# Minibinder design against a Jiangella WXG100 protein

The surface covered by this 91-residue minibinder ran along the helices of a WXG100 family type VII secretion target from Jiangella. It was a long strip rich in alanine and other nonpolar residues, edged with acidic side chains, with a tryptophan-bearing loop at each end. All structures and outcomes here were computed, and no affinity was measured.

Target sequence: MSDDIPNPYLAALREARDDAGPVADGIREELRGVKDAMDAGAWVSSAADEFYTALTTQNTRLDAAADEAISDLDSAIEGRPEMVPPDSRDGRWKP

Starting binder: MSLITREDLIIILELAAEDDDEELREFFKEILEKIDDKDEYDEEILKIIARIIQAFRKRKYLRILKDVLSFDIDDPDDRKAYERAIKEIKQ

Predicted starting complex, target first:
């Protein structure tokens, strides 16, 4: 039995996930700020109404993209073992 | 209340519509085509535009961060691209 090491690929995935969380939160924060400003009347016209409709569509797409990125990273993390042989595919991962 | 001219707003929208992100370009091209013909706008519209741009850029960076799942550790170009994306996200 090889001496197992902490999985370096799993560590890389966790680091990516830690970076991704604040970025995903930032997307939602930016879009909420836009909607709040539009609701407060920062821009009022028929053109603004069309913009607000287009924004709602983009809001849905951007939220979905953020959720997908986080879900994919979480699923990859869940599927990796904590300890691996150093000569395994995961164990040979270099940062 | 601070105002900007329509001419200045058009310039800003045209710059956004020339971005290298296709989805951001398409969004702002559509807005540019539909913009009303007011002479002046509340300057707050610039903050709205900036927030939308930041949302699109953050999504681009999320796609790059997912690339860890497919990185070839023997390919230094993949590692450089990842490192550049992380640096841009932190700025």
């Amino acid at each position: 039995m090889s001496d197992d090491i902490p999985n370096p690929y799993l560590a890389a995935l966790r680091e990516a996930r830690d970076d991704a969380g604040p970025v995903a939160d930032g997307i939602r924060e930016e879009l909420r700020g836009v909607k709040d400003a539009m609701d407060a009347g920062a821009w009022v016209s028929s053109a603004a109404d069309e913009f607000y409709t287009a924004l709602t569509t983009q809001n849905t797409r951007l939220d979905a993209a953020a959720d997908e990125a986080i879900s994919d990273l979480d699923s990859a993390i869940e599927g990796r073992p904590e300890m691996v042989p150093p000569d395994s595919r995961d164990g040979r991962w270099k940062p | 209340m601070s105002l900007i001219t329509r001419e200045d707003l058009i310039i800003i929208l045209e710059l956004a519509a020339e971005d290298d992100d296709e989805e951001l370009r398409e969004f702002f091209k559509e807005i540019l085509e539909k913009i009303d013909d007011k002479d002046e706008y509340d300057e707050e519209i610039l903050k709205i535009i900036a927030r939308i741009i930041q949302a699109f850029r953050k999504r681009k960076y999320l796609r790059i961060l997912k690339d860890v799942l497919s990185f070839d550790i023997d390919d230094p170009d993949d590692r450089k691209a990842y490192e550049r994306a992380i640096k841009e996200i932190k700025q």

The binder's third helix supplied most of the interface. Its I48, I52, F56 and L62 lay along the nonpolar strip, while R51 and K58 paired with target E30, and K66 with target D72. At one end, binder I31 met target F51, and binder I35 and I45 met target W43. At the other, binder F71 and I73 rested against target W93.

## Trial 1: L65->K, V68->S, I73->M

Together, L65->K, V68->S and I73->M ranked worse than the start. Binder K65 gained a salt bridge to target D19 and touched A16 in place of A20, S68 gave up valine's contacts with target A12 and L13, and M73 stayed on target W93. Lost nonpolar coverage may have outweighed the new charge pair.

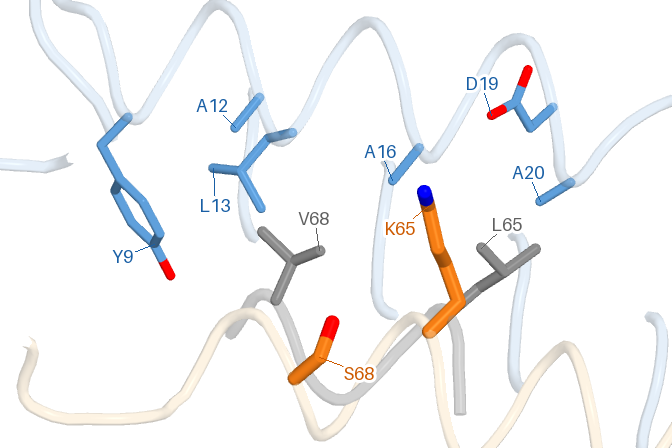
L65->K and V68->S beside target A12, L13, A16, D19 and A20, with old side chains gray, new ones orange and target residues blue. Each close-up shows one of several predicted models, with close polar atoms joined by dashes; the text counts only contacts that most of the models share.

## Trial 2: R51->N

R51->N left predicted affinity about the same. The binder's third helix lost a salt bridge to target E30, but asparagine hydrogen-bonded to that residue's backbone and still touched target V34. Either the new bond compensated or the bridge had contributed little.

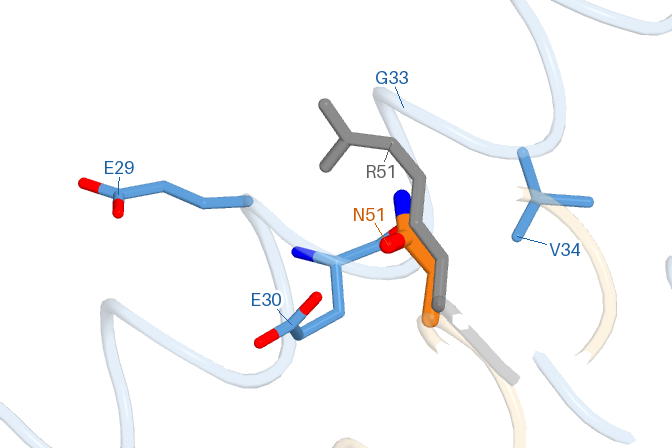
R51->N with target E29, E30, G33 and V34.

## Trial 3: V68->K

The prediction was essentially unchanged by V68->K. Binder residue 68 left target A12 and L13 and formed a backbone hydrogen bond to target Y9, while distant contacts around target F51 rearranged. Valine's packing at this end of the helix therefore seemed replaceable.

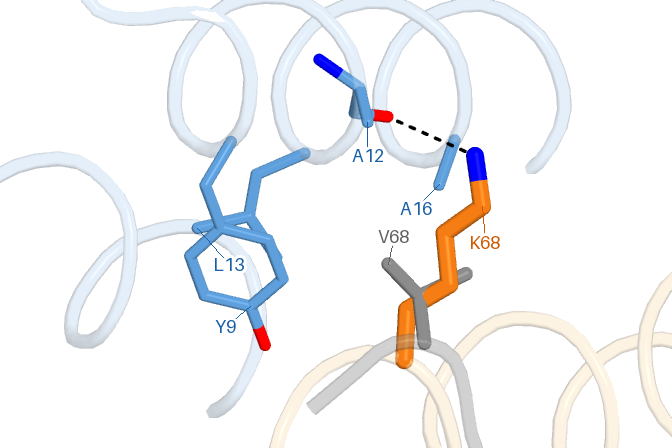
V68->K with target Y9, A12, L13 and A16.

## Trial 4: F27->H, I48->V, R51->Y

Combining F27->H, I48->V and R51->Y gave a predicted loss. In the binder's second helix, F27 had covered target F51, A54, L55 and Q58, whereas histidine reached only A54. The shorter V48 kept target M38 but lost V34, A37 and F51, and Y51 lay against target E30 without a salt bridge. Thinner packing around target F51 was a plausible cause, though no mutation was isolated.

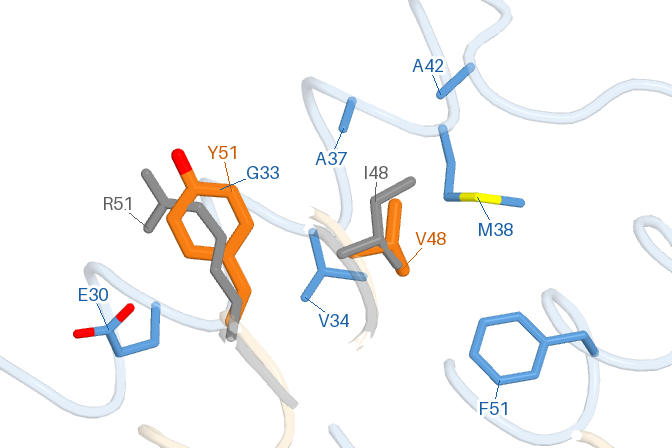
I48->V and R51->Y near target E30, V34, A37, M38 and F51.

## Trial 5: I45->Y, V68->W, R79->I

Predicted affinity decreased sharply with I45->Y, V68->W and R79->I. Binder Y45 remained on target W43, and W68 spread onto target Y9, A16 and W93. In the fourth helix, however, I79 lost arginine's hydrogen bond to the target K94 backbone and its contact with P95. That loss, or crowding by the new rings, may have outweighed the added coverage.

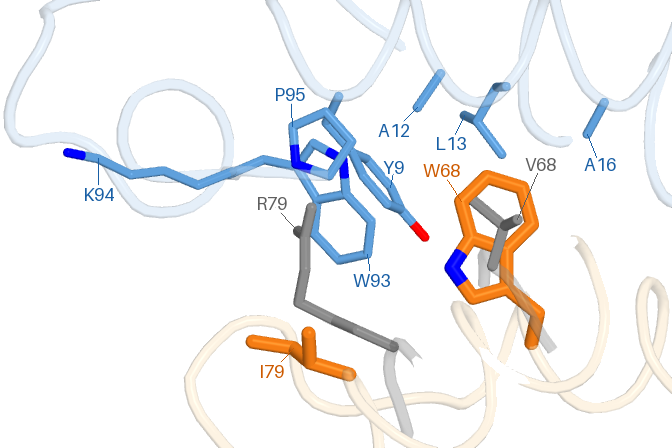
V68->W and R79->I among target Y9, A12, L13, W93, K94 and P95.

## Trial 6: F56->L, V68->A, F71->I

The design with F56->L, V68->A and F71->I came out far behind in the prediction. Binder L56 lost target Q58 and only grazed target L62, A68 fell short of target A12 and L13, and I71 no longer held target W93. Each side chain had shrunk, probably leaving the helix underpacked in several places.

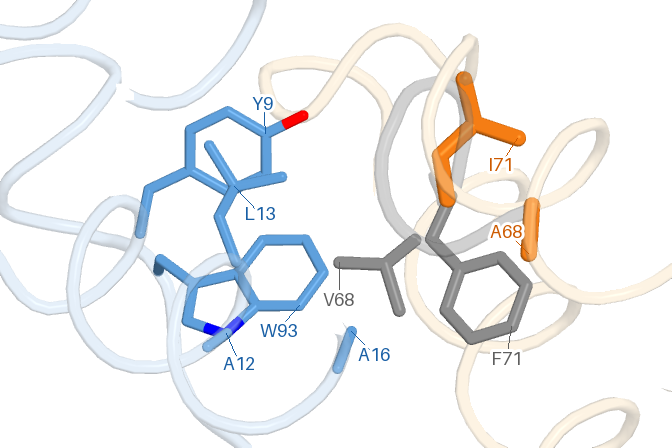
V68->A and F71->I with target Y9, A12, L13, A16 and W93.

## Trial 7: I73->R

I73->R was computed to be favorable, and this design replaced the start as the running best. From a binder loop, isoleucine had touched only target W93. Arginine kept that contact, reached target Y9 and R89, and formed a salt bridge with target D90. Its long stem and charged tip apparently suited this mixed aromatic and charged patch, despite the nearby positive charges of target R80 and R89.

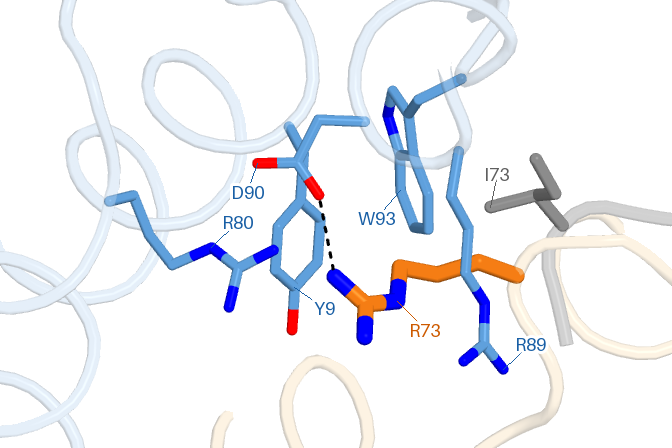
I73->R with target Y9, R80, R89, D90 and W93, the old binder overlaid on the new pose.

## Trial 8: I52->K

I52->K caused a large predicted loss against the new running best. Binder I52 had nestled among target V34, F51 and L55 in the nonpolar strip. Lysine retained L55 and hydrogen-bonded to target N59, and the binder shifted position. A hydrogen bond was probably poor compensation for burying a charge.

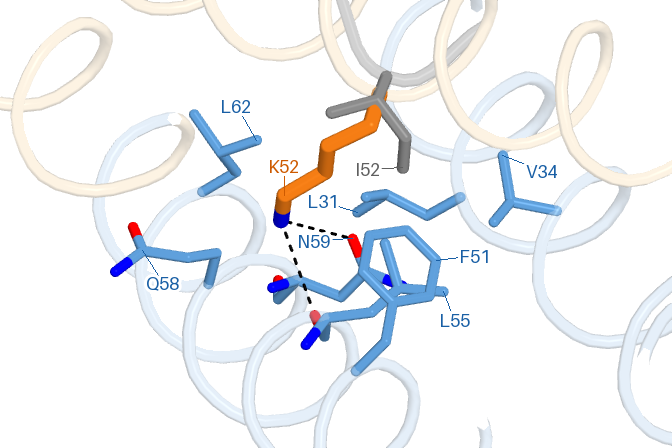
I52->K amid target V34, F51, L55 and N59.

## Trial 9: A55->V

A55->V ranked worse. Alanine had only brushed the target, whereas valine pressed against target E30 and L31. Nearby, binder K58 lost its salt bridge to target E30, and binder F56 lost target Q58. The branched side chain may have been too bulky where the helices approached closely.

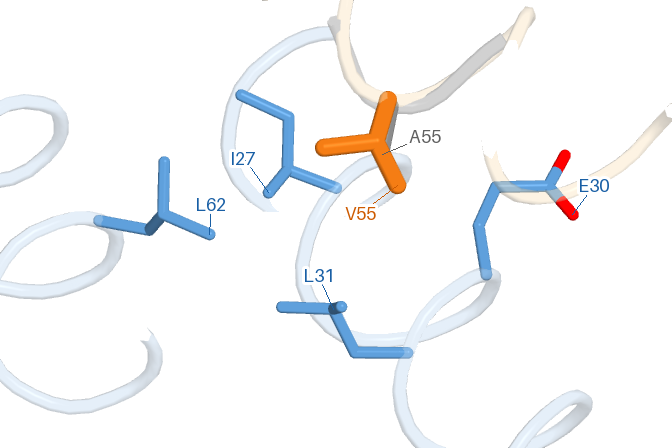
A55->V facing target I27, E30, L31 and L62.

## Trial 10: L65->P, F71->Q, R73->I

L65->P, F71->Q and R73->I were computed to be strongly unfavorable. Binder P65 kept target A16 but lost D19 and A20, while Q71 added contacts with target Y9 and R89. Restoring I73 removed the salt bridge to target D90. Undoing the earlier predicted gain probably hurt, as may placing proline, which lacks a backbone amide hydrogen, within a helix.

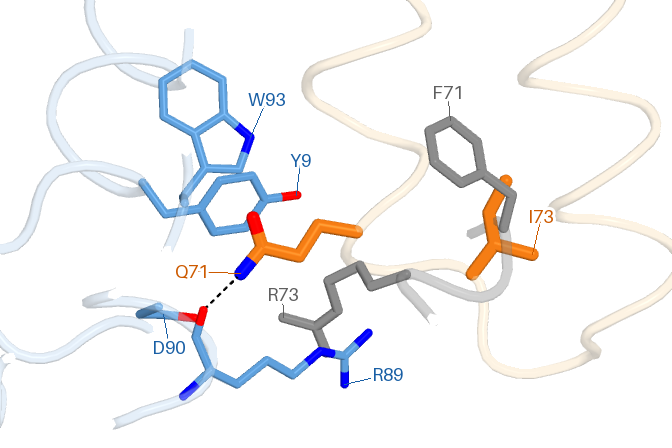
R73->I and F71->Q with target Y9, R89, D90 and W93, the old binder overlaid on the new pose.

## Trial 11: I35->L, I45->V, K66->R

With I35->L, I45->V and K66->R, the design ranked about level with the running best and was not carried forward. Binder L35 and V45 both stayed on target W43, and R66 kept the salt bridge to target D72 while adding one to E68. Each mutation preserved its chemical class, and the extra charge pair brought no evident benefit.

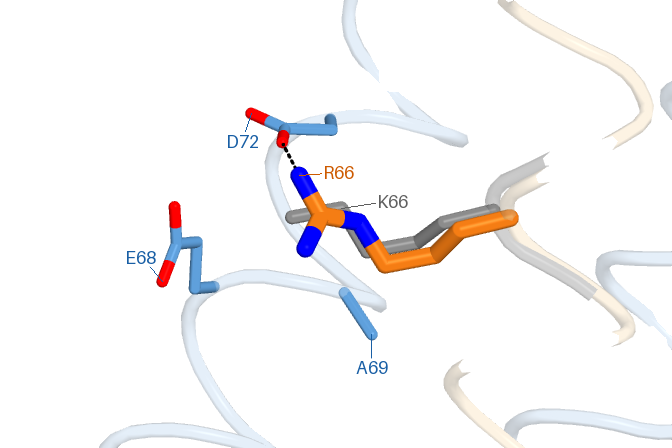
K66->R beside target E68, A69 and D72.

## Trial 12: I31->K, I52->V, D72->R

A steep decrease in predicted affinity followed I31->K, I52->V and D72->R. Binder K31 still touched target F51 but brought a charge to a nonpolar patch, and V52 no longer reached target V34. Binder residue 72, previously without a stable contact, now placed a positive charge near target R89, and neighbouring R73 lost its bridge to target D90. Repulsion and poorer packing could both have contributed.

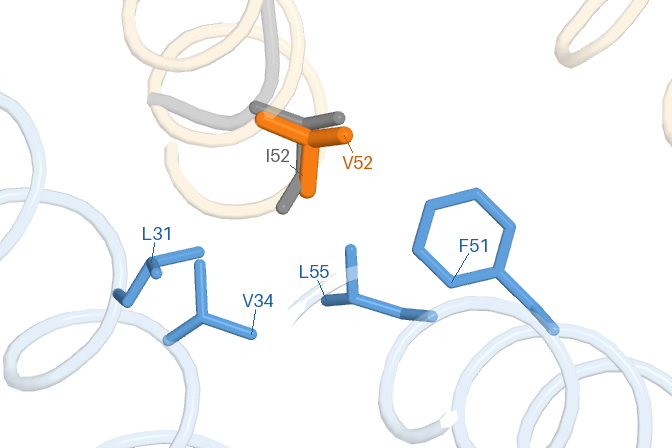
I52->V among target L31, V34, F51 and L55.

## Trial 13: R51->Y, L65->Y, E83->M

R51->Y, L65->Y and E83->M were computed to be roughly neutral, so the running best stood. Binder Y51 preserved arginine's packing without the salt bridge to target E30, again suggesting that this bridge was dispensable. Binder Y65 covered target A16, D19 and A20 as leucine had, and M83 picked up target P95.

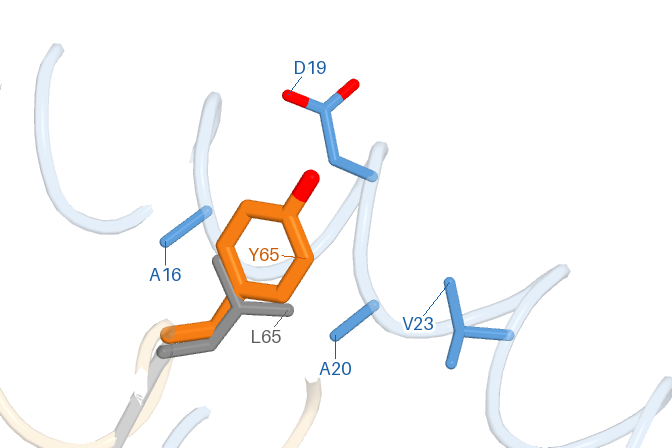
L65->Y over target A16, D19, A20 and V23.

## Trial 14: Y41->F, E44->L, I45->M

Y41->F, E44->L and I45->M came out behind in the prediction. Binder F41 lost tyrosine's faint contact with target W43, and M45 moved from that tryptophan to target F51. Binder L44 gained target A37, but perhaps too little to offset the reduced coverage of W43.

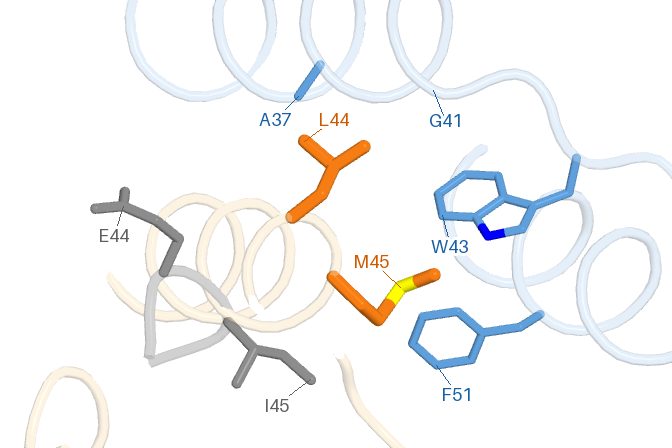
E44->L and I45->M with target A37, G41, W43 and F51, the old binder overlaid on the new pose.

## Trial 15: I31->L

Predicted affinity decreased with I31->L. Leucine, in the binder's second helix, kept target F51 and added W43, while binder D36 lost its hydrogen bond to target S45. Different branching may have disturbed the adjoining loop, but the contacts gave no firm explanation.

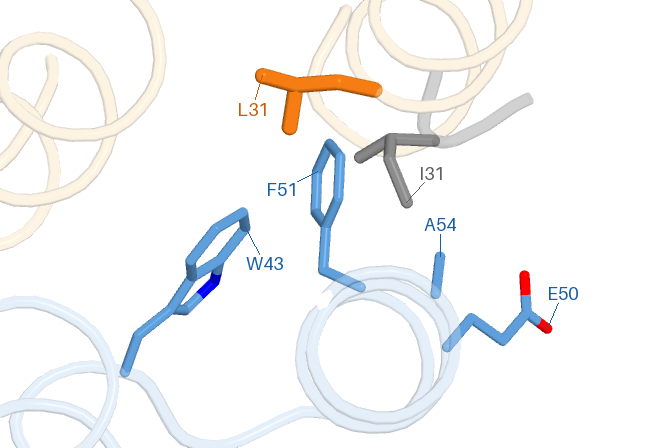
I31->L near target W43, E50, F51 and A54.

## Trial 16: R59->E, L69->W, E83->A

The combination of R59->E, L69->W and E83->A ranked worse. Binder E59 kept its packing and paired with target R61, W69 left target D72 and spread across Y9, A12, L13, A16 and W93, and binder residue 83 remained out of contact. Binder L62 and L65 lost target A69 and D19, respectively, so the large ring may have gained surface at its neighbours' expense.

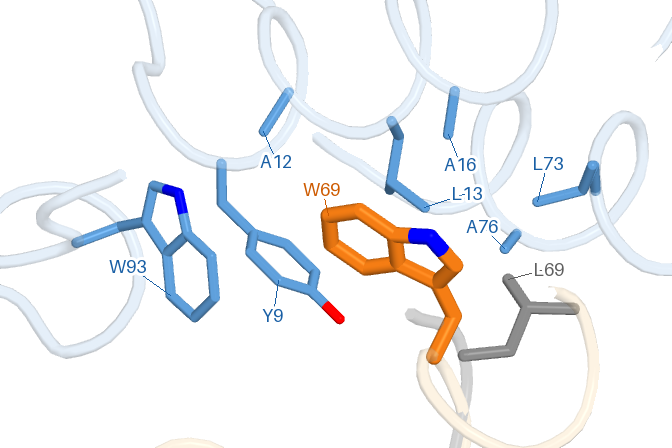
L69->W among target Y9, A12, L13, A16, L73 and W93.

## Trial 17: D42->P, I52->M, S70->I

D42->P, I52->M and S70->I produced a predicted gain and were kept. Binder P42 settled against target A42, which aspartate had only skimmed. The flexible, uncharged M52 retained target V34 and L55 and exchanged F51 for Q58. Binder I70 reached target D72, L73 and A76, where serine had made no lasting contact. Added nonpolar coverage was a likely reason, though no single mutation could be credited.

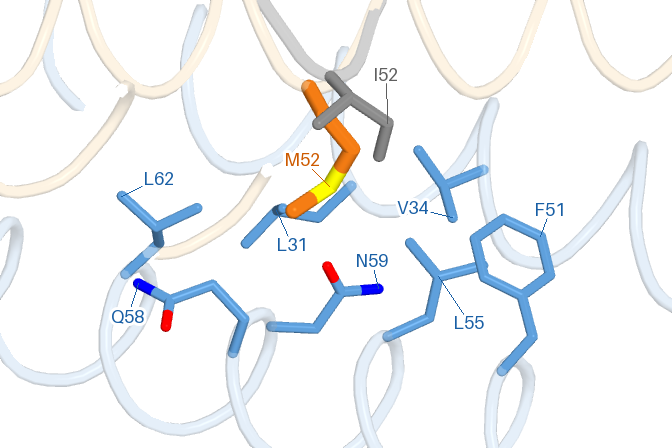
I52->M amid target V34, F51, L55 and Q58.

## The best design: D42->P, I52->M, S70->I, I73->R

The design from trial 17 was the best overall. It ranked far better than the start, and its interface was predicted with confidence.

Final binder: MSLITREDLIIILELAAEDDDEELREFFKEILEKIDDKDEYPEEILKIIARMIQAFRKRKYLRILKDVLIFDRDDPDDRKAYERAIKEIKQ

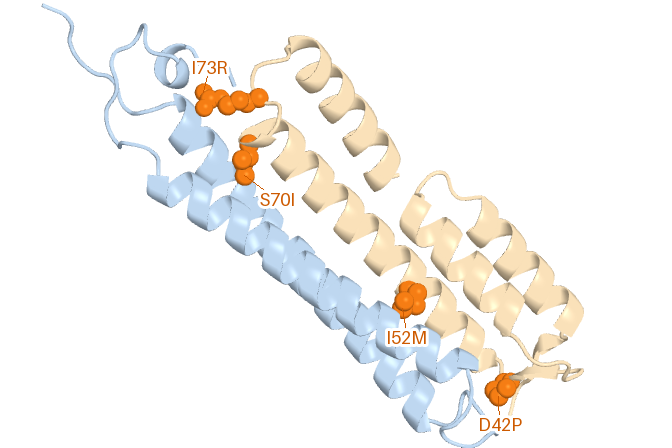
The final complex, with the target pale blue, the binder pale orange and side chains differing from the start as orange spheres.

## What this target wants from a binder

The predictions favored a long helix laying nonpolar side chains at binder positions 48, 52, 56 and 62 along the target's strip, supported by binder F27, I31 and I45. Position 52 accommodated isoleucine or methionine, and position 55 did better with alanine than valine. Proline at 42 and isoleucine at 70 extended the coverage as part of a favorable combination.

Charge was favored around the edges. The clearest case was binder R73 reaching target D90. Binder K58 and K66 also paired with target E30 and D72 in the best design, whereas binder positions 51 and 68 tolerated different chemistry.

The predictions argued against burying a charge at binder position 52, enlarging 55 or swapping I31 for leucine. Less directly, combined mutations warned against shrinking several packing residues at once, putting proline in the main helix, or installing tryptophan at 68 or 69. Touching more of the target did not by itself raise predicted affinity.